Substitutions in a nanobody designed against a CRM domain-containing protein

The target is a CRM domain-containing protein from Nitrosomonas: MLELDMALRRQLTASAHHLNPVVTIGKDGLAESIISELDRSLLKHELIKIKVLEGDRDQRTSLLEKICLSLNAAPIKQIGKILIIYRINPDKKNVETTALSISKSGFKPKRKPKPAQRMKKALPRK

The starting nanobody, numbered sequentially along its chain, is: EVQLVESGGGLVQPGGSLTLSCAASGFTISSYFMAWYRQAPGKKRELVAGVLSSGRPGYMDSVKGRFTISRDNAKNSVYLQMNSLRAEDTAVYYCAADDLSNIFIEYWGQGTLVTVSS

The predicted pose of the binder on its target:
């Protein structure tokens, strides 16, 4: 699960306001195909909205945590039935910024999430 | 009757290692999201690591690189290898099973205590 500092979280929350949900999770839950679609959406858009049709508020919070853990994404916000998540795609940015040219064979982009220690304030599950 | 039974907890020095085991009975784990949670004294229970039915693992940031979750569907078991243990890893560790195809169905173990102290 990716941890972010509070300033970045506020900026991403504001940026997400105008987004439309890219994925809807219904009664079939978090199937493998949904996980794969979320992964592709994060690679393409980095910041996405998810609509969850089922469950109460606490169940949706638990689902947000499981999604972010499984995809190494940051939980940005939960608004009713909407979950907002973020994952930087280092291949999009590090390849462009690492114009080092020569040492790309076997090289992996290195974009580390910022430690967001304060985000560990208990999110209880039911 | 569904049951998850954790084992492998104990007292260990900082920098040490432990392997937690979770044996499931009364159901097969093959289609379940399997996870380890922990609850430190005075804190709320938190998700530490999880593994999808496909075998895809995930970790909270503070344990990434130190902990490894794995599943063995043939033995109906899940494991948490914990390395480079720190005092802040002290908690009761719980195994959980979540049927993600049937959102919000969860089974819980009774927990195993891990204490990291000099």

All structures and binding outcomes here come from computation, and none has been measured.

The first variant changes binder Arg56 to Tyr in CDR2 and is expected to be a much weaker binder. Arginine forms a salt bridge with target Asp39 and a hydrogen bond to the backbone of target Ser70, despite lying near the target's positive Arg87. With tyrosine, the nanobody cannot be placed reliably. The two attractions probably outweigh the repulsion, and the starting design remains the current lead.

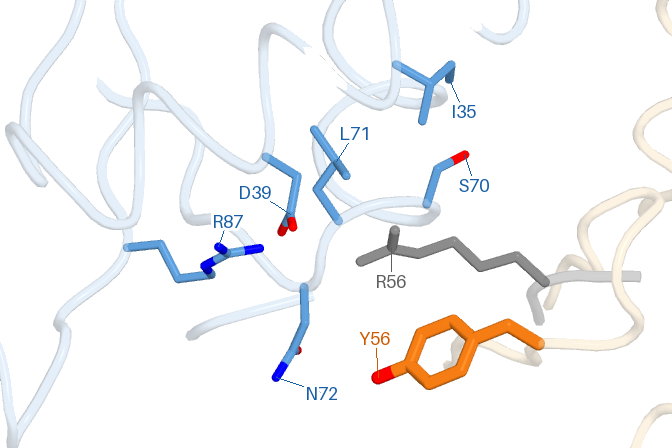
Arg56 to Tyr, with the old side chain in gray, the new one in orange and target residues, including Asp39, Ser70 and Arg87, in blue. These views use one predicted model apiece and draw its polar contacts as dashes; the text goes by what most predictions agree on, which may be fewer bonds.

Changing Asp98 to Glu in CDR3 leaves predicted affinity about the same. Either acid rests against target Lys66 and forms a salt bridge with it, although binder Glu106 loses its own bridge to that lysine in the variant. Asp98 stays.

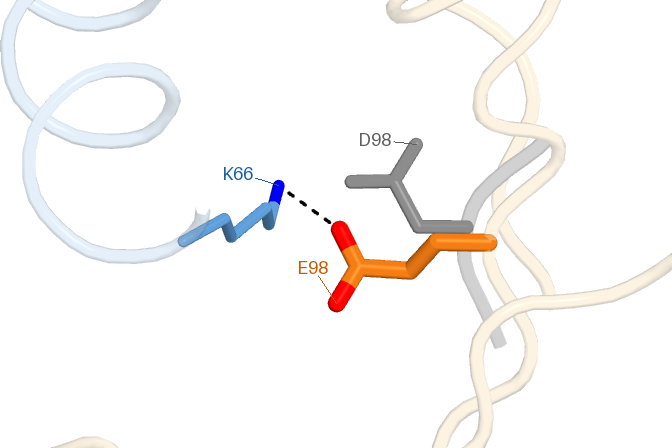
Asp98 to Glu, beside target Lys66.

Leu52 to Tyr, in CDR2, is predicted to destabilize the complex severely. Leucine lies against target Ile35 and Ser70, whereas the variant has no dependable binding mode. A likely reading is that this spot suits an aliphatic side chain and cannot accommodate a long ring with a polar tip.

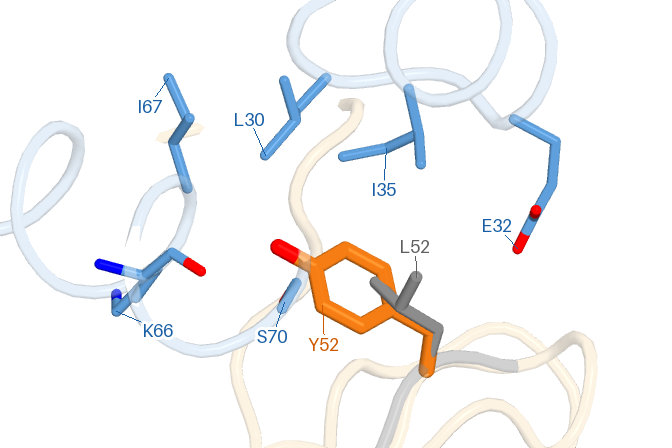
Leu52 to Tyr, overlaid on the earlier pose, near target Glu32, Ile35 and Ser70.

With Ile103 to Val in CDR3, performance in silico is essentially unchanged. Isoleucine contacts target Gly29, and valine adds target Leu30 and Leu63, but the bridge from binder Glu106 to target Lys66 disappears. The gains and the loss may cancel, and the substitution is not kept.

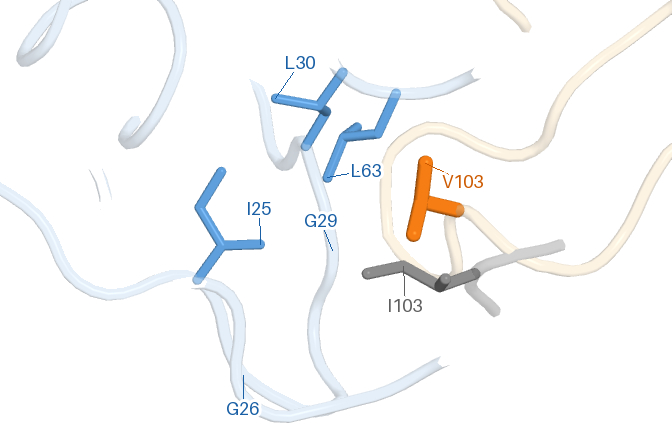
Ile103 to Val, with target Gly29, Leu30 and Leu63.

Predicted affinity decreases sharply on changing Leu100 to Ser in CDR3. Leucine both nestles against target Leu30 and shares a backbone hydrogen bond with it. Serine could in principle make the same bond, yet no reliable complex emerges, which suggests that the hydrophobic side chain holds this part of the loop in place.

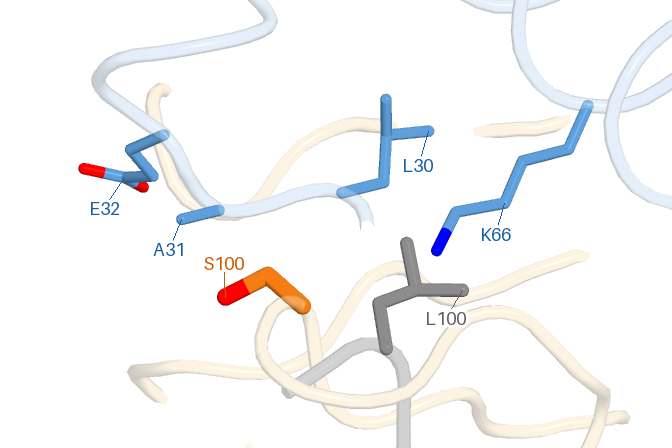
Leu100 to Ser, with target Leu30, Ala31 and Glu32.

In CDR2, Gly58 to Ser is expected to hurt badly. Glycine only grazes target Leu69, and the serine variant's placement is uncertain. So light a contact does not explain the loss, but glycine fits tight spaces and adopts backbone angles that other residues resist, and either property could matter.

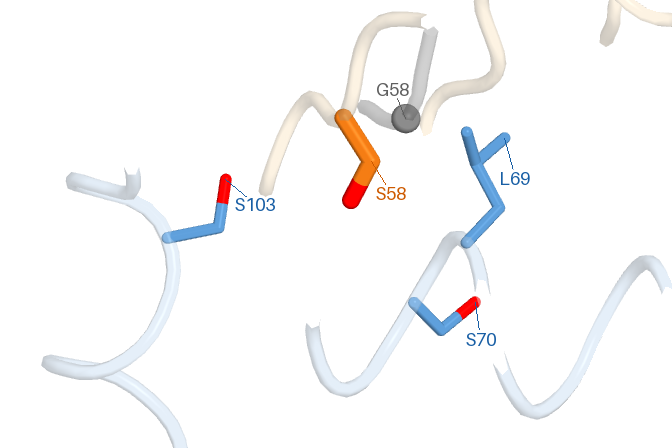
Gly58 to Ser, near target Leu69 and Ser70.

At the same position, Gly58 to Arg underperforms the current lead by a wide margin in silico. The faint contact with target Leu69 again gives way to an unreliable model. Since a small neutral side chain and a long charged one both fare poorly, losing glycine is a likelier cause than adding charge.

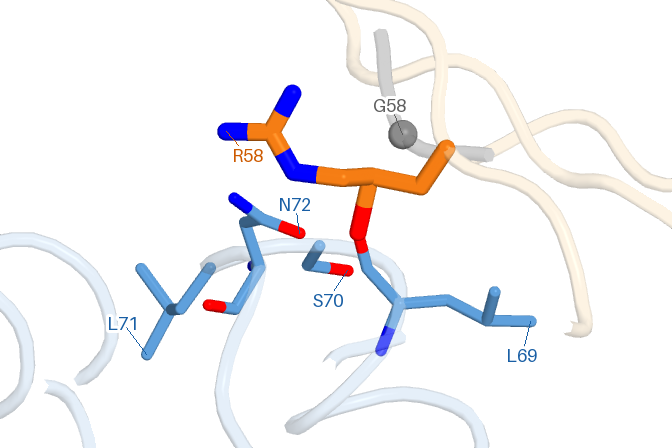
Gly58 to Arg, beside target Leu69 through Asn72.

Changing Phe33 to Trp in CDR1 is predicted to stabilize the complex greatly. Both rings lie against target Lys66, so no new partner accounts for the gain. The larger indole plausibly covers more of the lysine's hydrocarbon stem. This variant becomes the current lead.

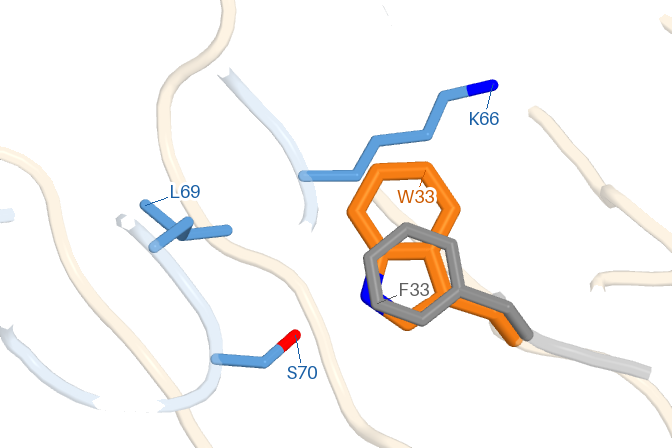
Phe33 to Trp, with target Lys66, Leu69 and Ser70.

On that background, Ile103 to Leu in CDR3 is expected to give a stronger binder. In the current lead, isoleucine touches target Gly29 and Leu63, and leucine keeps both partners while the nanobody shifts on the target. Moving the branch point away from the backbone may permit a better fit. Leu103 is carried forward with Trp33.

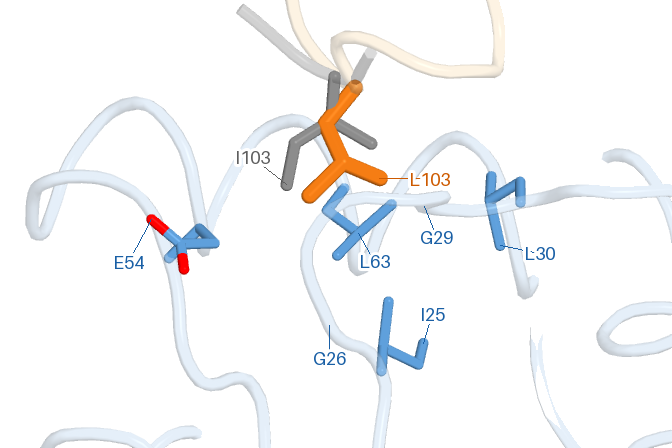
Ile103 to Leu, with the old binder overlaid on the new pose, near target Gly29, Leu30 and Leu63.

Pro57 to Thr, in CDR2, makes little difference to predicted affinity. Proline has no consistent target contact, and threonine just brushes target Ser70. The pose moves and binder Ser53 gains a hydrogen bond to target Glu32, showing that an extra bond need not bring a net benefit. Pro57 is retained.

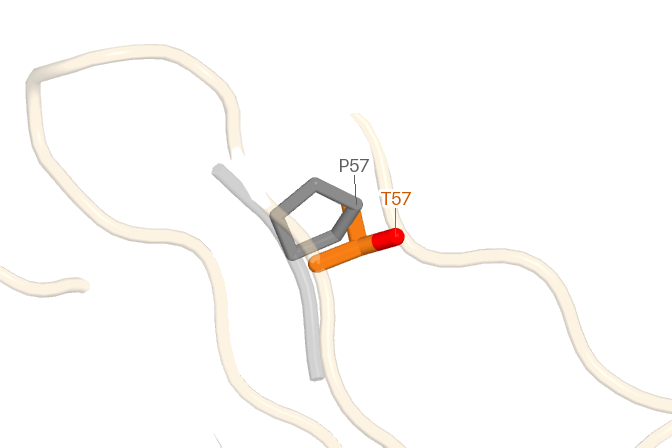
Pro57 to Thr, with no target residue near enough to draw.

The variant Thr28 to Ser, in CDR1, roughly matches the current lead in silico. Although the pose shifts, neither side chain engages the target steadily, which probably explains why the methyl group is dispensable. The current lead is unchanged.

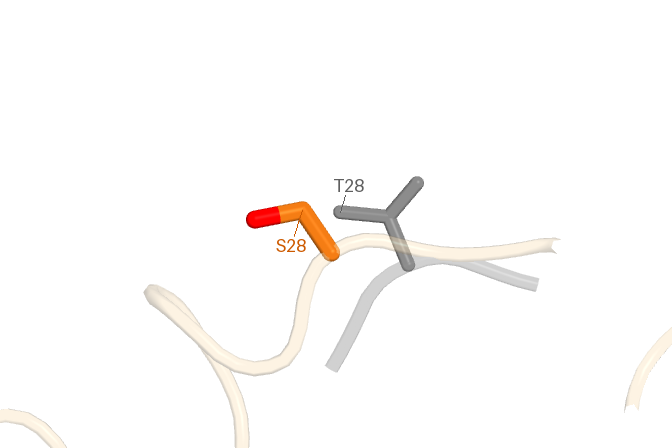
Thr28 to Ser, with no target residue within drawing range.

Changing Phe104 to Ile in CDR3 is expected neither to help nor to hurt. The ring rests on target Glu54, Gly55 and Gln59, while isoleucine scarcely reaches Gln59. The nanobody also moves, and its Leu103 loses contact with target Gly29. These contacts apparently contribute little, or the new pose compensates for them. Phe104 stays.

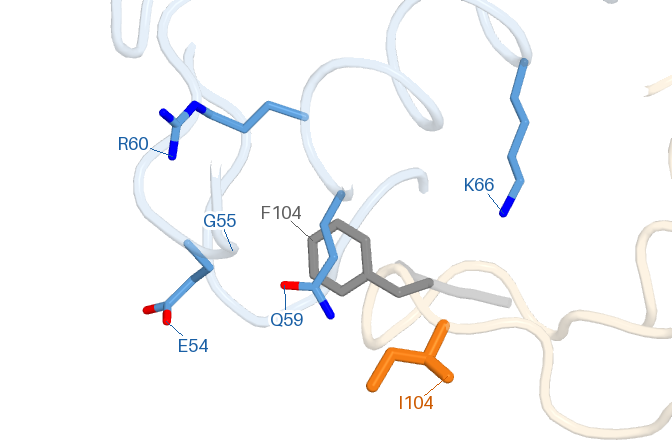
Phe104 to Ile, with target Glu54, Gly55 and Gln59.

Back in CDR1, Trp33 to Leu brings a large decrease in predicted affinity. Tryptophan covers target Lys66, whereas leucine yields no trustworthy pose. Together with the phenylalanine comparison, this suggests that the position needs a broad aromatic face and that hydrophobicity alone is insufficient.

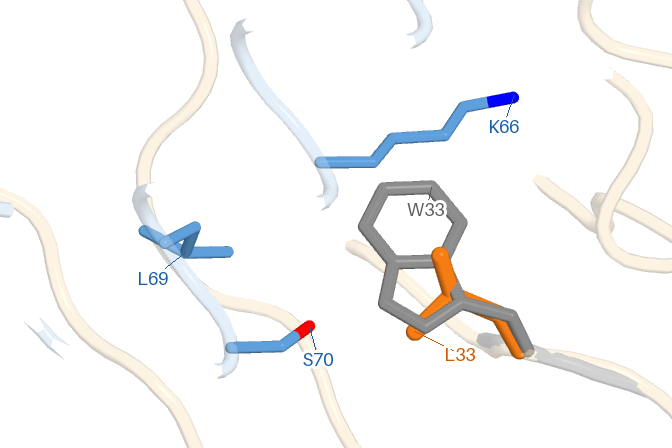
Trp33 to Leu, overlaid on the earlier pose, with target Lys66, Leu69 and Ser70.

Ile105 to Thr, in CDR3, outperforms the current lead in silico. Neither residue has a lasting contact with the target, but the pose adjusts and binder Trp33 gains a hydrogen bond to target Ser70. The benefit therefore seems indirect, perhaps arising from how the loop settles around a smaller, more polar residue. Thr105 joins Trp33 and Leu103 in the current lead.

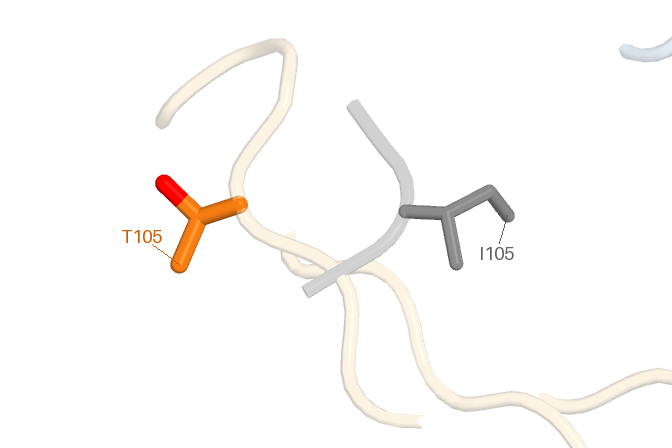
Ile105 to Thr, with the old binder overlaid on the new pose and no target residue close enough to show.

Tried again on this background, Arg56 to Tyr in CDR2 is expected to give a weaker binder. Arginine here contacts target Leu71 as well as Asp39 and the Ser70 backbone, and is still near Arg87. Tyrosine merely skims Ser70, and binder Leu52 comes away from target Ile35. The penalty is smaller than before, but again points to arginine as an anchor for CDR2.

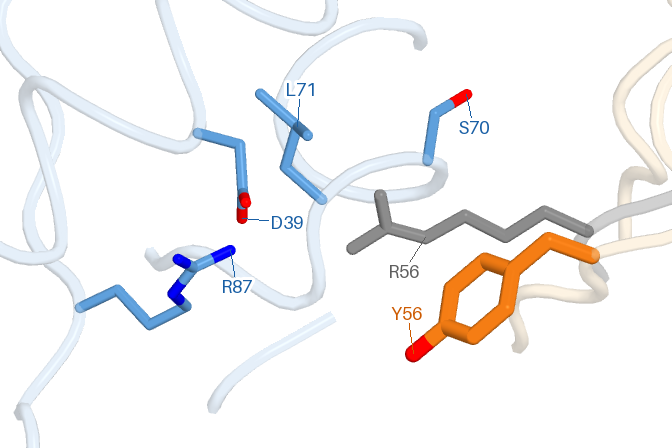
Arg56 to Tyr, with target Asp39, Ser70, Leu71 and Arg87.

After Ser101 to Leu in CDR3, predicted affinity holds about level. Serine lightly touches the target loop from Lys27 to Ala31, and leucine settles against Ala31. That small hydrophobic contact seems to add little, and it is not adopted.

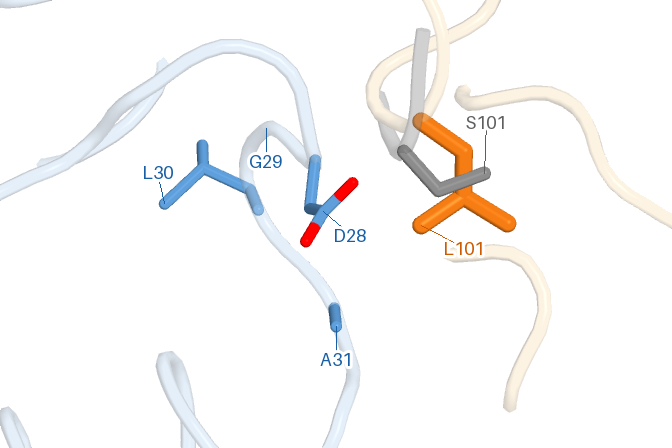
Ser101 to Leu, beside target Asp28 through Ala31.

Tyr59 to Phe, in CDR2, is predicted to leave the complex about as stable as before. Both residues make a main-chain hydrogen bond with the backbone of target Met1, an interaction that does not involve the hydroxyl. Tyr59 remains.

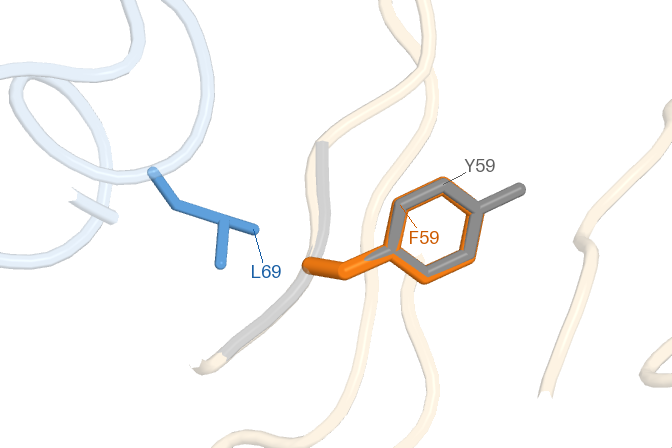
Tyr59 to Phe, near target Leu69.

Changing Gly58 to Met in CDR2 is predicted to destabilize the complex heavily. Where glycine sits at the edge of target Leu69, methionine leaves the binding mode unresolved. Polar, charged and hydrophobic replacements all fare alike, supporting the inference that space or backbone shape calls for glycine.

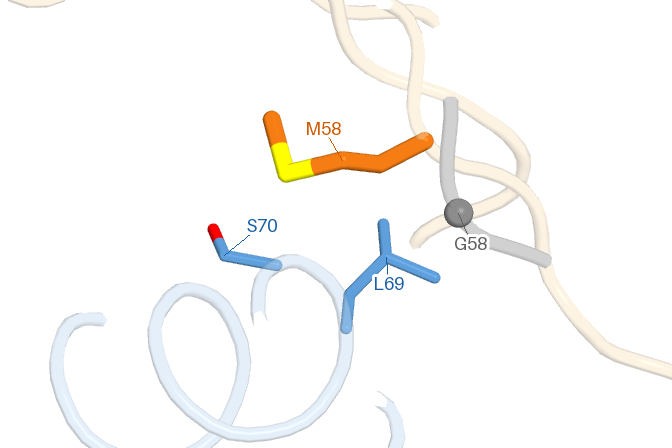
Gly58 to Met, with target Leu69 and Ser70.

The best design overall combines Phe33 to Trp, Ile103 to Leu and Ile105 to Thr. Its interface is modelled with confidence, and it is expected to be a much stronger binder than the start.

Its sequence is: EVQLVESGGGLVQPGGSLTLSCAASGFTISSYWMAWYRQAPGKKRELVAGVLSSGRPGYMDSVKGRFTISRDNAKNSVYLQMNSLRAEDTAVYYCAADDLSNLFTEYWGQGTLVTVSS

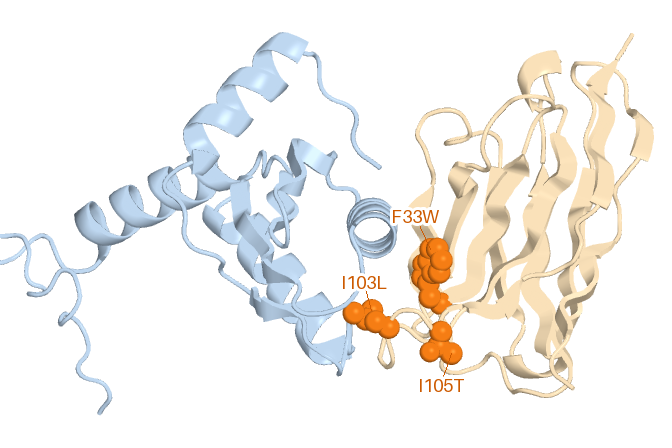
The final complex, with the target in pale blue, the binder in pale orange and the substituted side chains as orange spheres.

Against this target, the predictions favor a binder that surrounds target Lys66 with a large aromatic side chain at position 33 and acids at 98 and 106. Tryptophan is the best residue tried at 33 and can also hydrogen-bond to target Ser70. In CDR2, they favor a positive Arg56 facing target Asp39, an aliphatic Leu52 against target Ile35, and glycine at 58. In CDR3, they favor hydrophobic Leu100 on target Leu30, Leu103 against target Gly29 and Leu63, and Thr105, which appears to act indirectly.

Binder positions 28, 57, 59, 101 and 104 tolerate the one substitution tried at each, and 98 accepts either acid. The predictions argue against tyrosine at 52 or 56, serine at 100, leucine at 33 and every side chain tried at 58.